# Minibinder substitutions against a Thiothrix PIN domain

The target was a PIN domain-containing protein from Thiothrix, possibly one domain of a longer chain.

Target sequence: MRNVLLDANLLIGVFDTHDSKAETYFERLLAEEANLAITPLIRYEVLCGIKWHKQDDYQFINEQLATFGLFQITSEVAELAENLFRFSQYKNIKIPDKKKYKFDIFHFAAAKYYALEIETFDGDFEQLERLYADYRQEVTA

Starting minibinder, 67 residues: MSKREQVQALIEAYAGLANRAIERGEAIVVRMWRHQFSVQAELLGASQADRDEFERLVERYEREARQ

Folding the sequences together gives this model.
Amino acid sequence: MRNVLLDANLLIGVFDTHDSKAETYFERLLAEEANLAITPLIRYEVLCGIKWHKQDDYQFINEQLATFGLFQITSEVAELAENLFRFSQYKNIKIPDKKKYKFDIFHFAAAKYYALEIETFDGDFEQLERLYADYRQEVTA
Amino acid sequence: MSKREQVQALIEAYAGLANRAIERGEAIVVRMWRHQFSVQAELLGASQADRDEFERLVERYEREARQ
């Protein structure tokens, strides 16, 4: 059975905005009997945009997320994320400065640390996968 | 807690979550709870009778929401 780390944009599309592409993707994950995984940072990204007075929406979405496999951002996950960023600077590999990309490096590090699958919904981790392959070759060579 | 009690607790918890989704008209979320229940029920070794009880409960909630 696959353990899939879920993208925050996917979850927003399913639970909040009801985006048809997100819903179709999510239905495919369910049909494939994937175990659904998040981290506290992904949970933050999903829930932080719910307006203060929208208590029912917050509670509903929070209850749904509470059943997903919750994988912690431990010191080990943070260390991997730090090393990937530092390695990218050392090799002059450009990483976008956007806040989304900084969170993406943590999501990617968690996925590698816990051996979770990352399937992109509306972004890609292709650059991070290439970075990671180079990093692994450097530290294991 | 006994295996029977664990399965009964699972049924109640997941059917309750499904009911919340039903009340909000969130059909895809109801399918998610059916899936999640199936996964956990398999891990606990729940019987077909237990799985049928869960499905009857969710179907009842769906009928009630249509009224």
């Amino acid at each position: 059975m696959r353990n899939v780390l879920l993208d925050a944009n996917l979850l927003i599309g399913v639970f909040d905005t009801h985006d048809s592409k997100a819903e179709t993707y999510f239905e495919r994950l369910l049909a494939e009997e994937a175990n659904l995984a998040i981290t506290p940072l992904i949970r933050y990204e999903v829930l932080c945009g719910i307006k203060w007075h929208k208590q029912d929406d917050y509670q509903f979405i929070n209850e749904q997320l509470a059943t997903f496999g919750l994988f912690q951002i431990t010191s080990e996950v943070a260390e991997l994320a730090e090393n990937l960023f530092r390695f990218s600077q050392y090799k002059n590999i450009k990483i976008p400065d956007k806040k989304k990309y900084k969170f993406d490096i943590f999501h990617f590090a968690a996925a590698k640390y816990y051996a979770l699958e990352i399937e992109t919904f509306d972004g890609d981790f292709e650059q991070l996968e290439r970075l990671y392959a180079d990093y692994r070759q450097e530290v294991t060579a | 807690m006994s295996k029977r009690e664990q399965v009964q607790a699972l049924i109640e918890a997941y059917a309750g979550l499904a009911n919340r989704a039903i009340e909000r008209g969130e059909a895809i979320v109801v399918r998610m709870w059916r899936h999640q229940f199936s996964v956990q029920a398999e891990l606990l070794g729940a019987s077909q009778a237990d799985r049928d009880e869960f499905e009857r409960l969710v179907e009842r909630y769906e009928r009630e929401a249509r009224q």

The target's site was largely helical, with hydrophobic F15, F26, L30 and F60 among acidic E23, E27, D57 and E63, plus nearby loop and strand residues. The binder met it with two helices and their connecting loop. All structures and effects here were predicted, and none was measured.

## A21→G + E26→R

Binder A21, in the first helix, packed on target F60, while loop residue E26 touched F60 and hydrogen-bonded to target H18. The modelled interface improved greatly, making this mutant the running best. G21 only grazed F60. R26 kept the H18 bond, added one to the target's V14 backbone and formed a salt bridge with E23. A positive charge probably suited this acidic surface, though the substitutions were not tested separately.

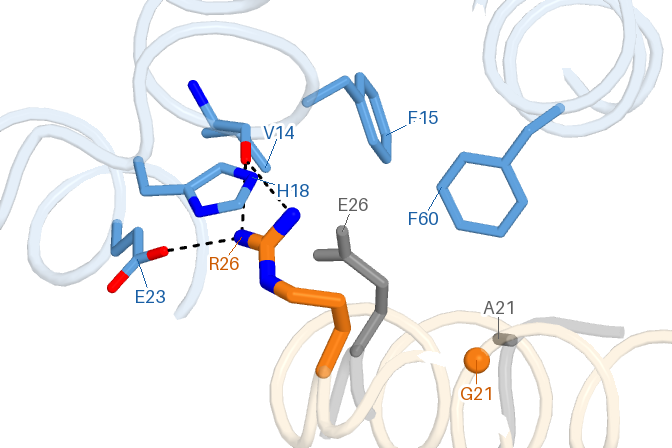
E26→R and A21→G near target V14, F15, H18, E23 and F60, with old side chains gray, new ones orange and target residues blue. These views use one predicted model apiece and draw its polar contacts as dashes; the description keeps to bonds found in a majority of the models.

## R24→F + I28→M

Binder R24, in the first helix, paired with target D57 and touched D56 and F60; I28, in the second, lay against target V14, F26 and E27. The substitutions were expected to hurt. F24 retained packing without the salt bridge, and M28 lost target F26; either loss could have mattered.

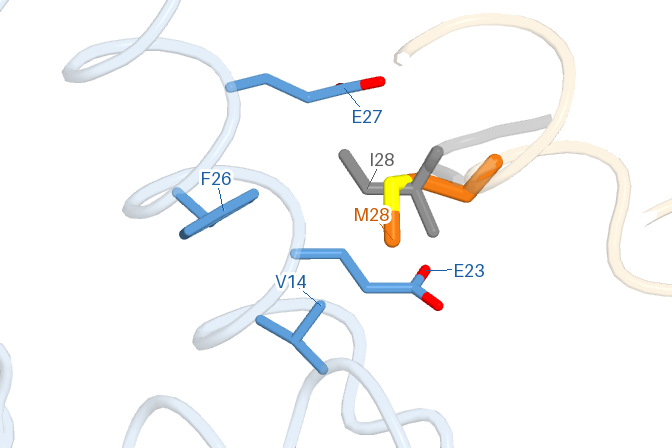
I28→M beside target V14, E23, F26 and E27.

## V29→I + H35→F

On the binder's second helix, V29 contacted target F15 and F60, and H35 contacted L30 and E33. By the model, this mutant was less likely to bind. I29 kept its partners, but F35 left L30, suggesting that added bulk fitted poorly.

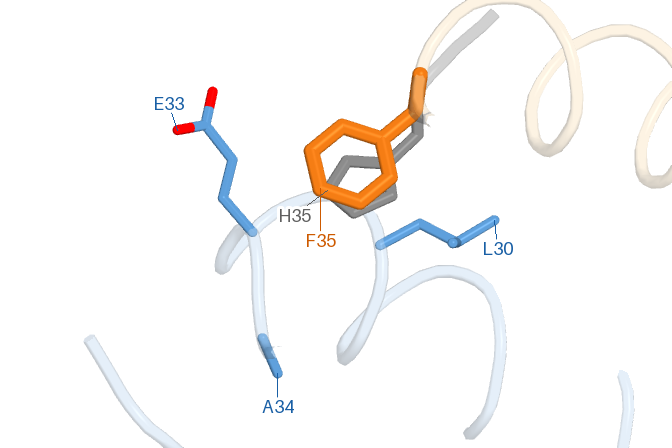
H35→F beside target L30, E33 and A34.

## I28→S + H35→Y

Binder I28 covered target V14, F26 and E27, while H35 rested on L30 and E33. Replacing both was predicted to be severely damaging. No reliable pose emerged, so lost hydrophobic cover from the small, polar serine was only a possible cause.

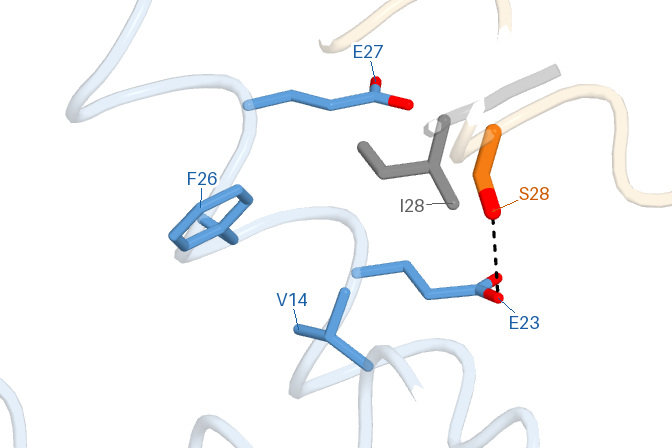
I28→S with target V14, E23, F26 and E27.

## R24→Y + R26→N

Binder R24 and R26 formed salt bridges with target D57 and E23, respectively. The modelled interface deteriorated sharply. Y24 hydrogen-bonded to target D56 and D57, and N26 to the V14 backbone, but neutral bonds apparently could not replace the charge pairs.

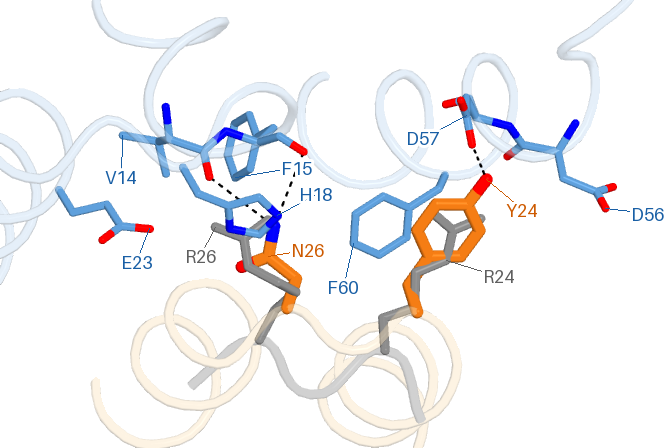
R24→Y and R26→N among target V14, H18, E23, D56, D57 and F60.

## V29→Y + H35→L

Binder V29 sat against target F15 and F60, and H35 against L30 and E33. The pair was computed to be highly unfavorable. The binder shifted, L35 touched only L30, and Y29 took over R26's hydrogen bonds to target V14 and H18. The tyrosine may have crowded the loop.

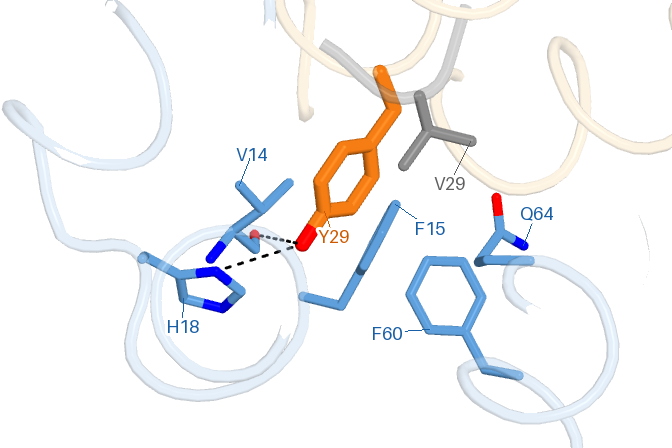
V29→Y among target V14, F15, H18, F60 and Q64.

## G21→S + V29→T

Binder G21 lay just within reach of target F60, and V29 packed on F15 and F60. This mutant was far less likely to bind, by the model, which found no dependable placement. Hydroxyl groups may have been poor partners for those aromatic rings.

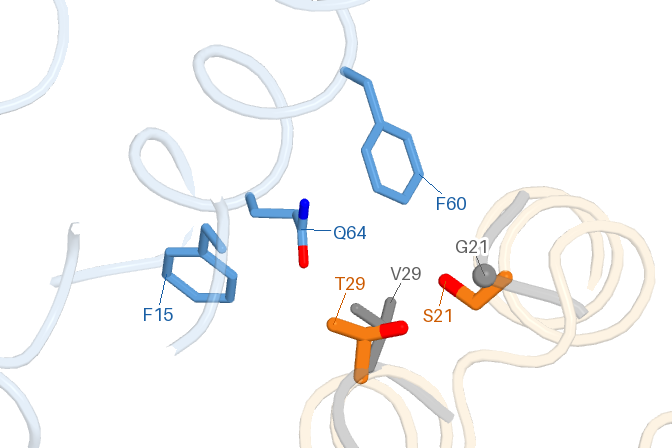
V29→T and G21→S near target F15, F60 and Q64.

## R24→N + R26→F

Binder R24 engaged target D56, D57 and F60, while R26 engaged V14, H18 and E23. The change was expected to hurt badly. The pose was too uncertain to interpret, although removing both positive charges was again a plausible cause.

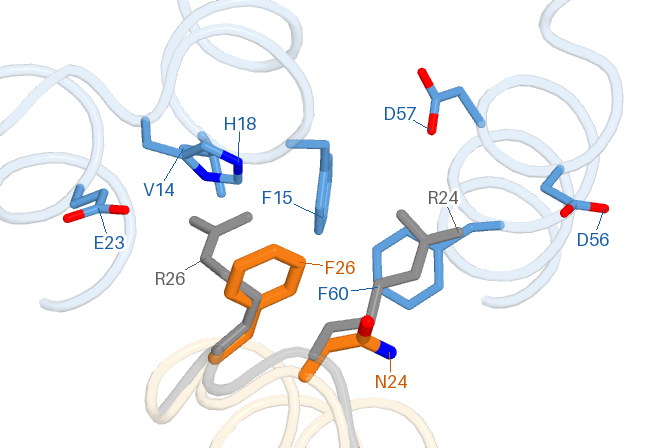
R26→F and R24→N near target V14, H18, E23, D56, D57 and F60.

## R26→L + I28→M

Binder R26 made polar contacts with target V14, H18 and E23, and I28 packed on V14, F26 and E27. A large deterioration of the modelled interface followed. L26 merely packed on target H18 and F60, and M28 lost V14. Leucine's inability to bond or pair charges probably contributed.

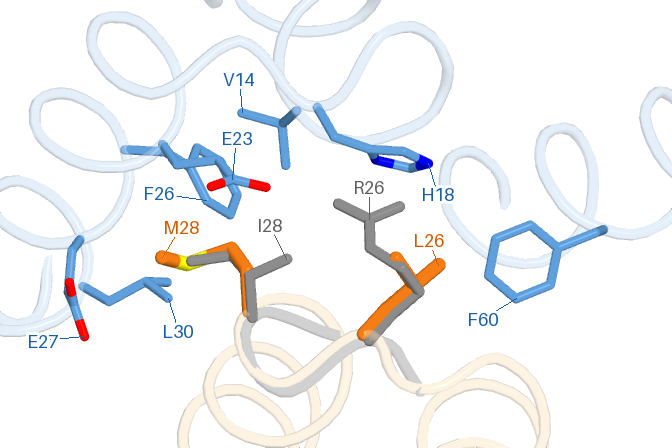
I28→M and R26→L near target V14, H18, E23, F26, E27 and F60.

## I28→R + R31→E

Binder I28 touched target V14, F26 and E27, and R31, a turn further along, paired with E27. The substitutions were predicted to be very damaging, leaving no trustworthy pose. Charge on a hydrophobic patch, or repulsion between binder E31 and target E27, could have been responsible.

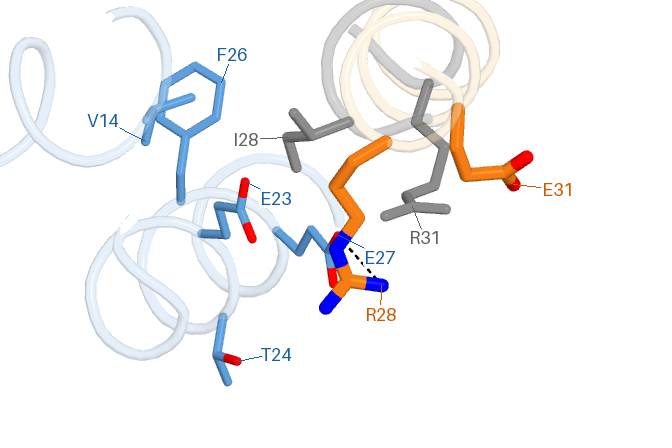
I28→R and R31→E beside target V14, E23, F26 and E27.

## W33→Q + Q36→M

On the binder's second helix, W33 hydrogen-bonded to target Q64 and packed on T67, while Q36 both bonded to and packed on T67. The pair was predicted to be advantageous and became the running best. Q33 bonded to Q64 and T67, and M36 reached target L36 and F68. Together they seemed to match polar and hydrophobic partners better.

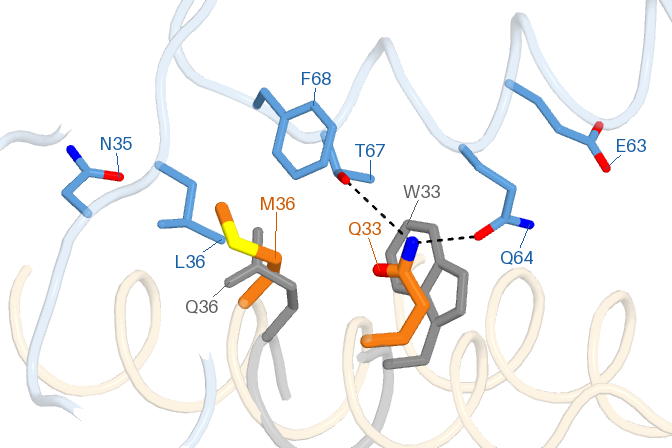
Q36→M and W33→Q near target L36, Q64, T67 and F68.

## R31→G + M36→L

Binder R31 now lay along target E27 and L30, and M36 on target L36 and F68. This mutant was computed to be unfavorable. G31 scarcely reached L30, and the new leucine touched T67 and F68 but not target L36. Lost packing, or glycine's tendency to loosen a helix, might explain it.

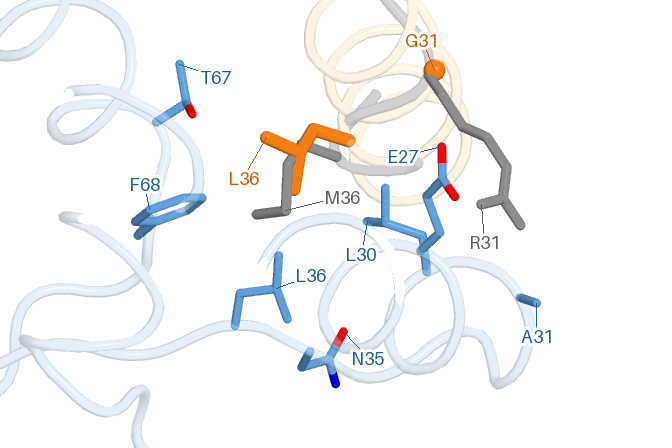
M36→L and R31→G near target E27, L30, L36, T67 and F68.

## R26→N + V29→A

Binder R26 still held target V14, H18 and E23, while V29 touched F60 and Q64. The model made this mutant less likely to bind. Both new side chains contacted only F60, so the loop's lost polar network and thinner packing were likely costs.

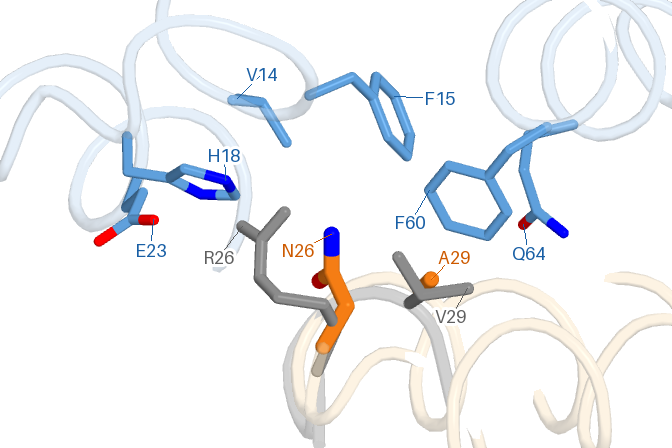
R26→N and V29→A near target V14, H18, E23, F60 and Q64.

## G21→F + R26→L

Binder G21 skimmed target F60, and R26 bridged V14, H18 and E23. The combination was computed to be strongly unfavorable. With no credible pose, crowding at F60 could not be distinguished from loss of the arginine.

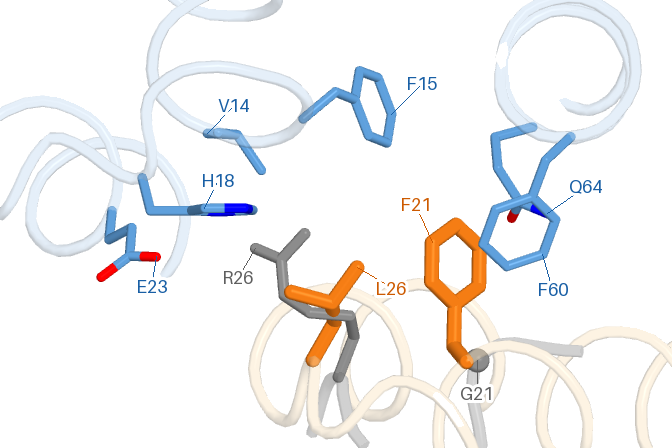
R26→L and G21→F near target V14, H18, E23 and F60.

## I28→A + H35→E

Binder I28 packed on target V14, E23, F26 and E27; H35 packed on target L30 and L36 and bonded to the L30 and A34 backbones. These substitutions were expected to hurt greatly. A28 made only faint contact, and E35 placed negative charge near target E33, suggesting both lost packing and repulsion.

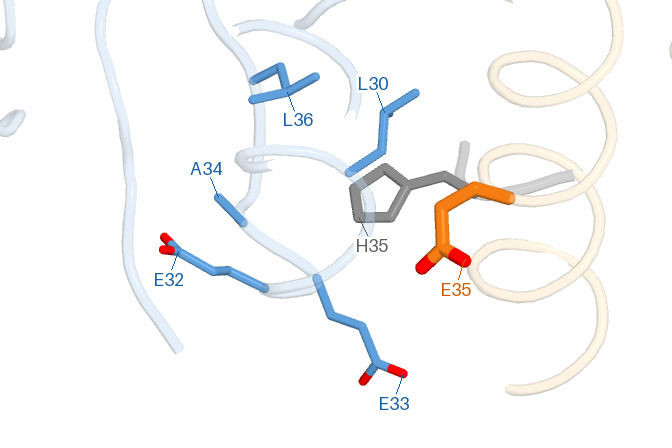
H35→E beside target L30, E32, E33, A34 and L36.

## G21→A + V39→I

Binder G21 had little contact with target F60, and V39, further along the second helix, touched M1 and N35. The modelled interface improved, and this mutant became the running best. The restored A21 packed on F60, while I39 kept valine's partners. Each added carbon may have filled spare room. Alanine's return also hinted that R26 had driven the first gain.

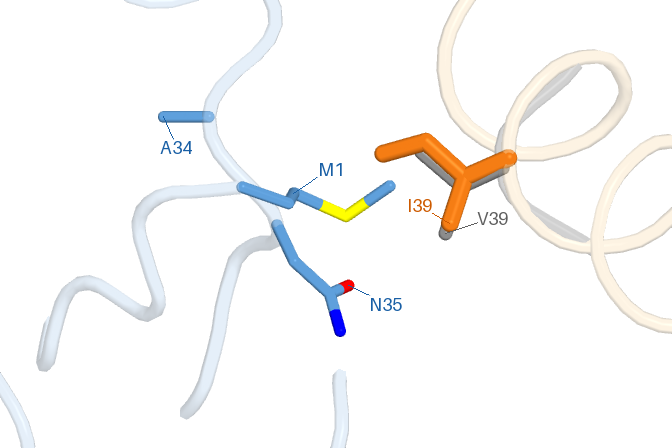
V39→I beside target M1, A34 and N35.

## L17→W + A21→L

On the binder's first helix, L17 contacted target E63 and Q64, and A21 contacted F60. The pair was predicted to do major damage. W17 touched T67 instead, L21 met F60 and Q64, and binder R24 lost its salt bridge to target D57. The bulk probably pushed this helix out of place.

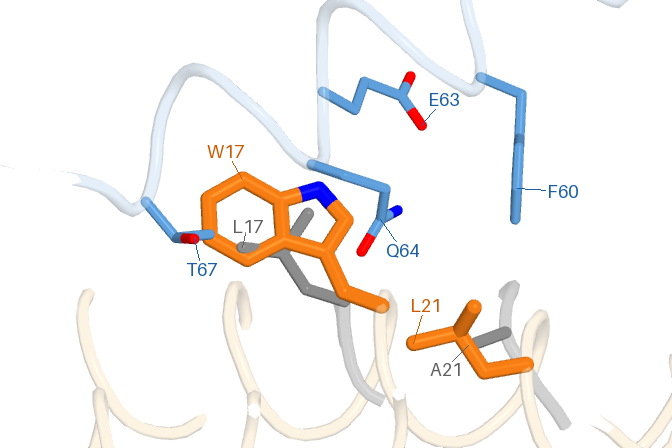
L17→W and A21→L near target F60, E63, Q64 and T67.

## H35→I + I39→Q

Binder H35 packed on target L30 and E33 and bonded to the A34 backbone, while I39 touched M1 and N35. The change was predicted to be tolerated, with no clear gain, so the running best stood. I35 kept only L30, but Q39 bonded to the target's E33 and A34 backbones, perhaps compensating.

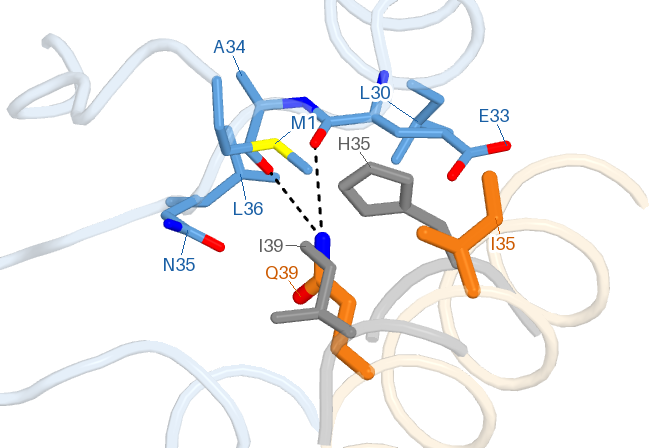
H35→I and I39→Q near target M1, L30, E33, A34 and N35.

## The final design and the target's preferences

The best design carried E26→R + W33→Q + Q36→M + V39→I. It had a confidently modelled interface and was predicted to be far more likely to bind than the start.

Final sequence: MSKREQVQALIEAYAGLANRAIERGRAIVVRMQRHMFSIQAELLGASQADRDEFERLVERYEREARQ

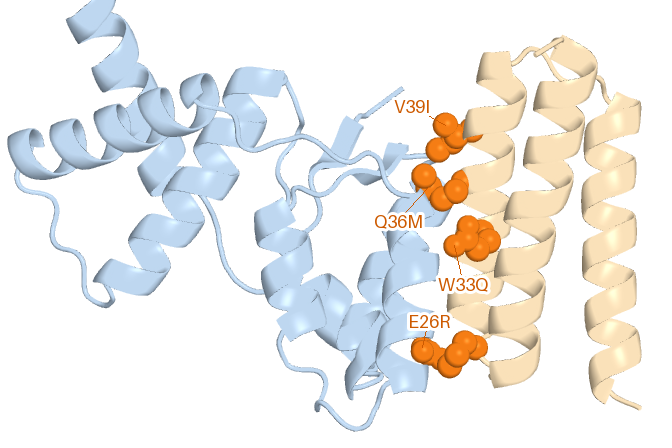
The final complex, with the target pale blue, the binder pale orange and side chains differing from the start as orange spheres.

All substitutions came in pairs, so preferences at single positions remained inferences. The predictions favored a hydrophobic center of binder I28, V29, M32 and M36 over target V14, F15, F26, L30, L36 and F68, although M32 was never varied. Around it, they favored arginines at binder positions 20, 24, 26 and 31, facing target E63, D57, E23 and E27. R20 was also untested, whereas every mutant that replaced R26 fared worse.

The model preferred alanine or glycine at binder position 21 against target F60, and glutamine at 33, alongside M36, for hydrogen bonds to target Q64 and T67. Binder positions 35 and 39 accepted either histidine with isoleucine or isoleucine with glutamine. The predictions argued against bulky residues at binder positions 17, 21 and 29, small or charged ones at 28, acidic ones facing target E27 or E33, and removing the arginines that paired with the site's acidic rim.